# Designing a minibinder for von Willebrand factor A domain-containing protein 5A-like

The target is von Willebrand factor A domain-containing protein 5A-like from Percomorphaceae, possibly a single domain of it.

Target sequence: MADECMEEEFSMPAKPKPQRDPLLELVSLQKASGCWELEPELAKTLSQTSQDLQDKRPSMANKEVWATIVALVWLHGLKADAKDEWELLVMKAATWLRSQNAAGLSECVEAANALLGCSVQKDALGL

Starting binder: SIIRELAREVGELVRRLNPDDREFMIRHMRTQMRELFEEFENNGYSEEQQRESIIMLLMIFILLIRRQLRLAAEAQ

The two are predicted to dock like this:
């Protein structure tokens, strides 16, 4: 028989699982090359549904470019107060983006701003 | 060397983390180091480029661990 201590159930409602800090989660998802992948864990970290993250990608942008720009807009638009903690990651990501010679960077910034409710300028991302 | 000094600092900071934060950070560092070395192999990094990349990664680890420590202290 399972031990069912009534005191535990009454004095301690079910605690929600601790949520890890979203900045730490985002950093854990960054690839060593500097980019992010378009994956459900990224959407969860950014408080977005996987479907919205996938559906809002501009058609000319590959998935990694899109994911990376969304992460950068999130950092600049929503974590500006922690800028000294993420600046090195952004430098790495911007270097990766420039190496991709990617189509649709401005479109991705615009779509990412709309998705996240931000107004980050493309120039602020070091692009 | 600067890499040895940074690695020593990472080790010192990791030991201050609570068990859950330490587990998260050790897994993250292990994954990142593995991926970085794969990047070196696949893309022909020079010795200097490899050194610079390792230094940058260790500096990022230090910043992340310091954030974990701050957040844990703020939760007290």
């Amino acid at each position: 028989m399972a031990d069912e201590c009534m005191e535990e159930e009454f004095s301690m409602p079910a605690k929600p699982k601790p949520q890890r800090d979203p900045l730490l989660e985002l950093v854990s998802l960054q690839k060593a090359s500097g980019c992010w992948e378009l994956e459900p864990e990224l959407a969860k970290t950014l408080s977005q549904t996987s479907q919205d993250l996938q559906d809002k990608r501009p058609s000319m942008a590959n998935k990694e470019v899109w994911a990376t720009i969304v992460a950068l807009v999130w950092l600049h638009g929503l974590k500006a107060d922690a800028k000294d903690e993420w600046e090195l990651l952004v430098m790495k990501a911007a270097t990766w983006l420039r190496s991709q010679n990617a189509a649709g960077l401005s479109e991705c910034v615009e779509a990412a701003n709309a998705l996240l409710g931000c107004s980050v300028q493309k120039d602020a991302l070091g692009l | 060397s600067i890499i040895r000094e940074l690695a020593r600092e990472v080790g010192e900071l990791v030991r201050r983390l609570n068990p859950d934060d330490r587990e998260f950070m050790i897994r993250h560092m292990r994954t990142q180091m593995r991926e970085l070395f794969e990047e070196f192999e696949n893309n022909g990094y020079s010795e200097e480029q490899q050194r610079e990349s390792i230094i940058m990664l260790l500096m990022i680890f230090i910043l992340l661990i310091r954030r974990q420590l701050r957040l844990a202290a703020e939760a007290q």

All structures and outcomes here are computational predictions, not measurements.

## Binder helices 2 and 3

Trial 1 swaps L to F at position 36 and I to F at position 60 of the binder, and ranks far lower than the start. F36 keeps the leucine's contact with target A32. I60 rests against target L88 and L89, whereas F60 trades L88 for V27. A bulky ring may fit this hydrophobic patch poorly, though neither swap is tested alone.

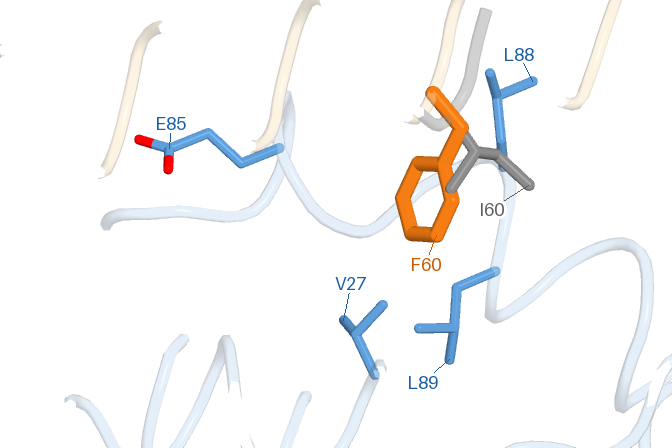
I to F at position 60 near target V27, L88 and L89, with the old side chain gray, the new one orange and the target blue. Dashes in these pictures mark polar contacts in a single prediction; the discussion ignores those that don't recur across predictions.

Trial 2 makes F to W at position 24 and R to V at position 67. The result is expected to be a much weaker binder. R67 forms salt bridges with target D21 and E85 and lies along L23 and L24; the short, neutral valine merely touches E85. W24 keeps target S28 but loses R20 and L24, and binder D21 loses its salt bridge to target R20. The start remains the running best.

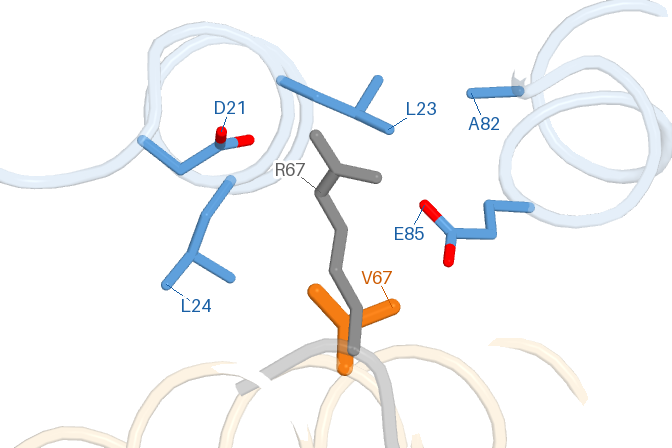
R to V at position 67, with target D21, L23, L24 and E85.

In trial 3, L to K at position 63 and Q to M at position 68 rank higher, and both are carried forward. Lysine preserves the contact with target L88, adds one with E85 and hydrogen-bonds to the backbone of D84. Its greasy stem and charged tip plausibly suit this border between hydrophobic and acidic surface. M68 meets target L24 as glutamine did, but with a less polar side chain. Either swap could supply the gain.

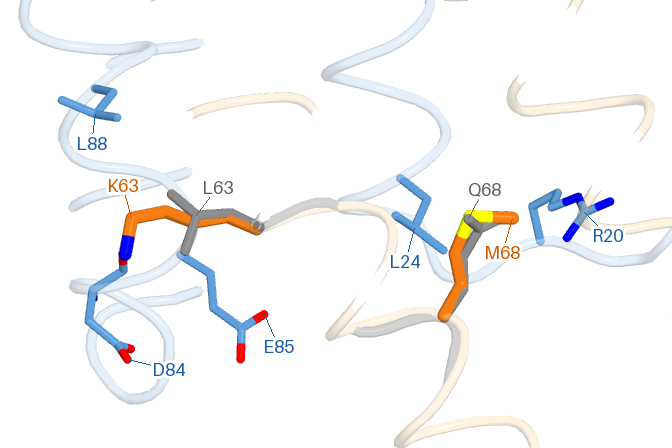
L to K at position 63 and Q to M at position 68, with target L24, D84, E85 and L88.

## The target's K31–S33 loop and the binder's periphery

Trial 4 combines E to K at position 39, M to S at position 68 and R to L at position 70, and ranks far worse than the running best. Leucine gives up R70's salt bridge to target E85, and the small serine only grazes target L24. Where E39 lay against target S33, K39 just brushes the loop. All three losses may contribute.

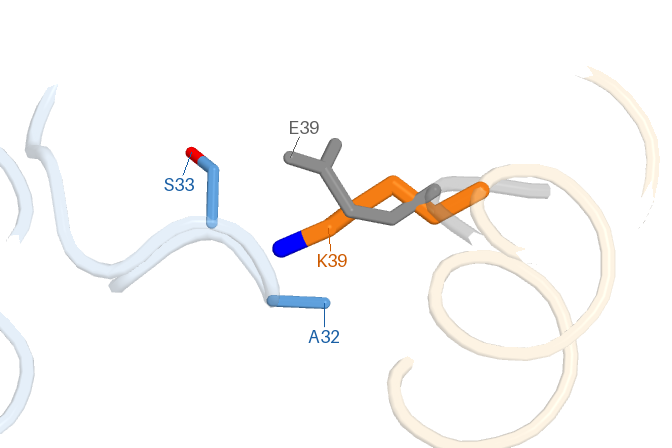
E to K at position 39, beside target A32 and S33.

Trial 5, R to K at position 27, leaves the ranking essentially unchanged and is not kept. Both residues are positive, and neither holds a steady contact with the target.

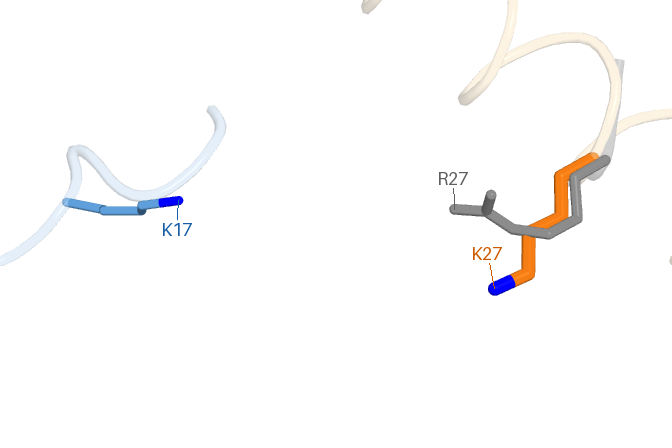
R to K at position 27, with target K17.

## Around target R20, S28 and L88

Trial 6 brings F to H at position 24, Q to T at position 32 and L to M at position 57. A much weaker binder is predicted. Threonine, probably too short, loses Q32's hydrogen bond to the backbone of target Q30. H24 hydrogen-bonds to target R20 but leaves S28, and binder D21's salt bridge to R20 disappears. M57 makes firmer contact with target K92, evidently without compensating.

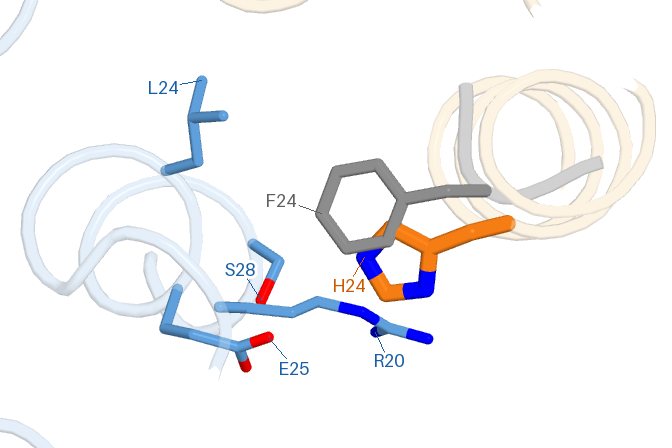
F to H at position 24, with target R20, L24 and S28.

With E to K at position 23, E to K at position 39 and K to R at position 63, trial 7 ranks far lower. The contacts do not explain this well. Position 23 stays clear of the target, K39 still touches target S33, and R63 trades contact with target E85 for a salt bridge to E87. K39 also appeared in trial 4, so it is a suspect, perhaps because target K31 carries the same charge.

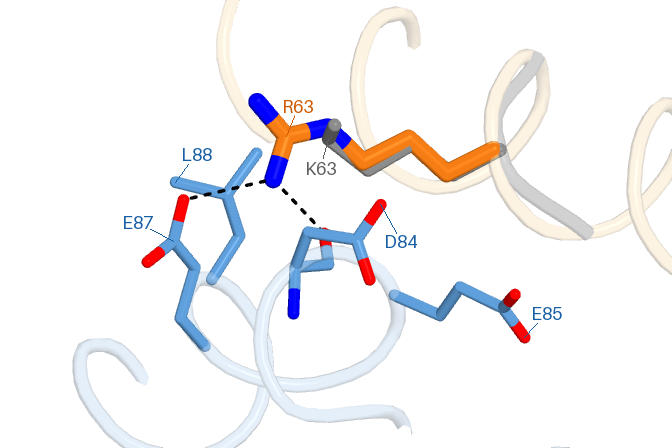
K to R at position 63, with target D84, E85, E87 and L88.

Trial 8 swaps E to R at position 48 and ranks about level, so it is set aside. Neither residue engages the target, which probably explains why reversing the charge matters so little.

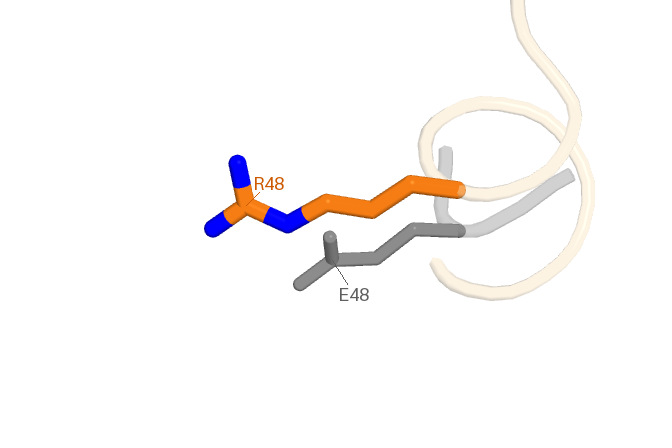
E to R at position 48, with no target residue close enough to draw.

Trial 9 makes F to Y at position 24, H to Y at position 28 and L to I at position 64. Its ranking barely moves, and the running best stays. I64 covers target L24 and V27 just as leucine did. Y24 only skims target S28, Y28 loses V27, and binder E35 loses its salt bridge to target K31. These contacts may be dispensable, or their loss may be offset.

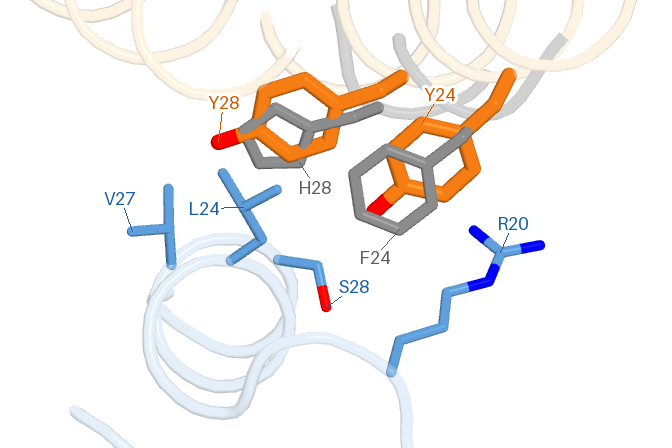
F to Y at position 24 and H to Y at position 28, with target R20, L24, V27 and S28.

## The ends of binder helix 2

Trial 10 tries M to A at position 25, E to M at position 39 and R to K at position 66. It is expected to be a stronger binder and becomes the running best. Methionine lies across both target A32 and S33, where glutamate reached only S33. A flexible, uncharged side chain seems to suit these small residues. Positions 25 and 66 have no steady target contact before or after, so M39 is the likeliest cause, although it is not isolated.

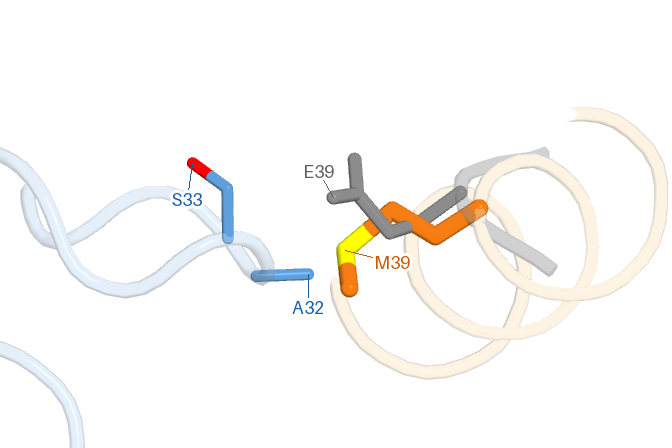
E to M at position 39, beside target A32 and S33.

For trial 11, D to N at position 21, the ranking is much the same and the aspartate stays. The salt bridge to target R20 becomes a hydrogen bond, suggesting that a polar partner suffices here.

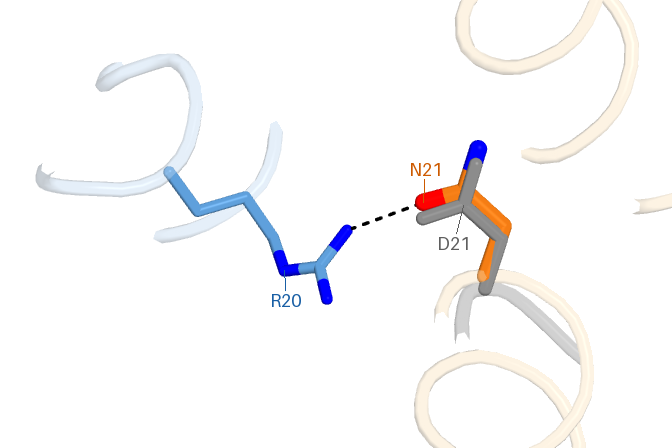
D to N at position 21, with target R20.

## Binder helix 3 and the target's D21 and E85

Trial 12 introduces I to F at position 60, R to I at position 67 and L to M at position 71, and ranks far worse. Like valine earlier, isoleucine forfeits the salt bridges to target D21 and E85. F60 retains target L88 but loses L89 and K92, and binder L64 comes away from target L24. M71 gains contact with L24, apparently too little to make up for this.

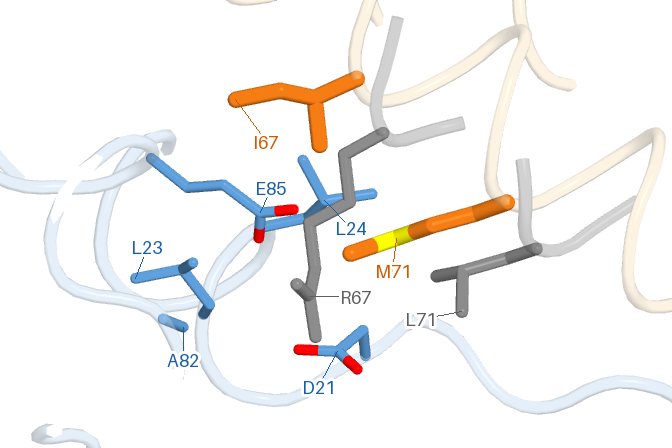
R to I at position 67 and L to M at position 71, with target D21, L23, L24 and E85.

In trial 13, R to K at position 67 and R to T at position 70 rank lower, though the drop is smaller. Lysine still lies along target L23 and L24 and pairs with E85, but no longer with D21. Threonine loses R70's salt bridge to E85. Keeping a long, positive residue at 67 may limit the damage, while arginine's broad tip seems better at spanning both acids.

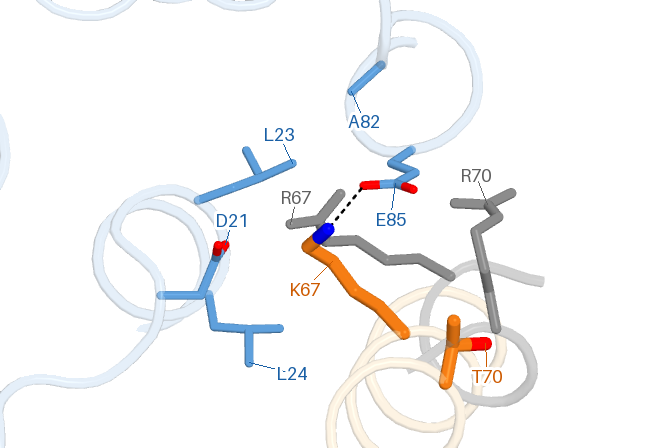
R to K at position 67 and R to T at position 70, with target D21, L23, L24 and E85.

Trial 14 pairs Q to R at position 32 with R to N at position 67 and is expected to be a far weaker binder. No reliable bound arrangement emerges, so the new contacts are unknown. The swaps remove both the glutamine that bonds to target Q30's backbone and the arginine that bridges D21 and E85.

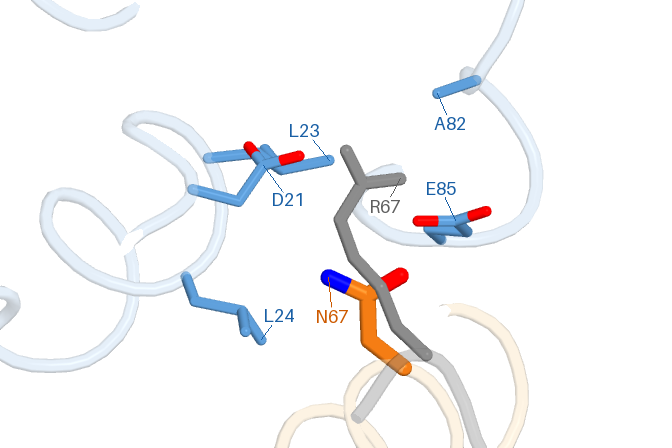
R to N at position 67, with target D21, L23, L24 and E85.

Trial 15, F to E at position 61, ranks better and is carried forward. Neither residue steadily touches the target, so contacts offer no explanation. An indirect effect on the binder's fold or charge is possible.

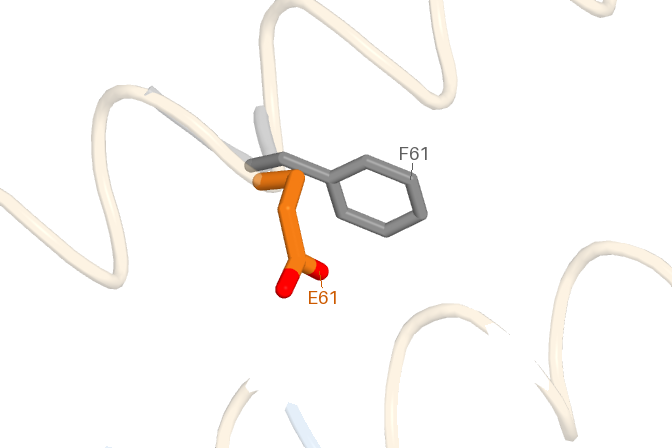
F to E at position 61, with no target residue close enough to draw.

Trial 16 makes E to R at position 52, I to E at position 60 and L to T at position 64. It ranks far lower, and its placement on the target is uncertain. Position 52 had no steady contact, but I60 and L64 covered target L24, V27, L88 and L89. Burying a charge and a small polar group there is probably costly.

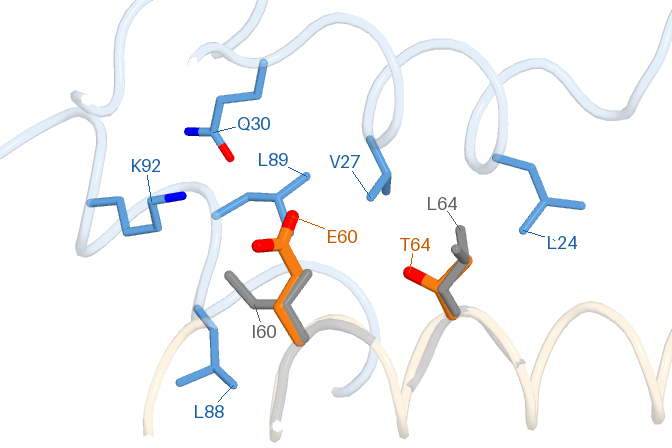
I to E at position 60 and L to T at position 64, laid onto the earlier design's pose near target L24, V27, L88 and L89.

Trial 17 swaps D to Q at position 21, E to L at position 35 and R to E at position 67. It too ranks far worse, with no trustworthy docking. The replaced residues formed salt bridges with target R20, K31, D21 and E85. In the earlier pose, E67 would face the two acids and likely be repelled.

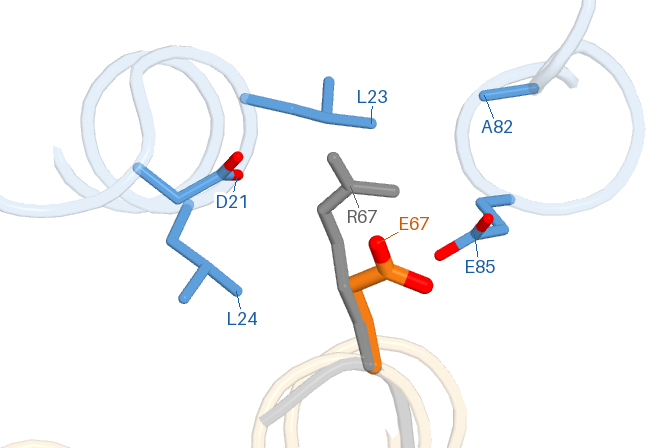
R to E at position 67, laid onto the earlier design's pose near target D21 and E85.

## What the target wants

The best design comes from trial 15 and includes the swaps of trials 3 and 10. It ranks far higher than the start, and its interface is predicted with confidence.

Final binder: SIIRELAREVGELVRRLNPDDREFAIRHMRTQMRELFEMFENNGYSEEQQRESIIMLLMIEIKLIKRMLRLAAEAQ

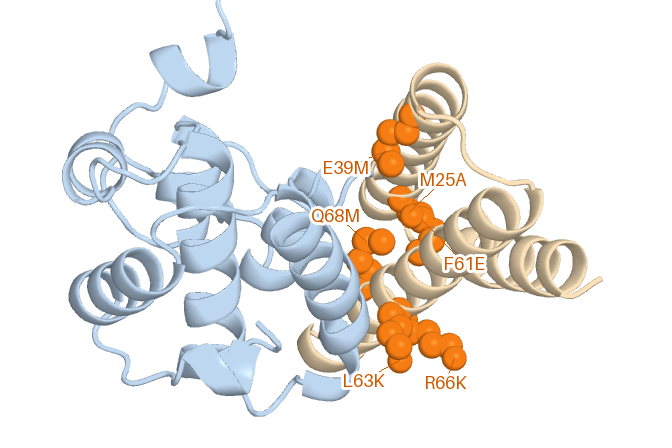
The final complex, with the target pale blue, the binder pale orange and side chains that differ from the start as orange spheres.

The predictions favor aliphatic side chains along binder helix 3: M56, M59, I60, L64 and M68 cover the patch formed by target L24, V27, L88 and L89, and isoleucine appears acceptable at 64. Beside these, they favor long, positive residues, with R67 spanning target D21 and E85, R70 supporting it at E85, and K63 reaching D84's backbone. Every variant that replaces R67 ranks lower, though always alongside other swaps.

On helix 2, the preferred design has a polar partner for target R20 at 21, phenylalanine at 24, glutamine at 32 for Q30's backbone, and methionine at 39 against A32 and S33. Glutamate is favored at 61, for reasons that are unclear.

Judging from combined swaps, the predictions argue against a ring or charge at 60, lysine at 39, tryptophan or histidine at 24, loss of Q32 or R70, and especially a short, neutral or acidic residue at 67.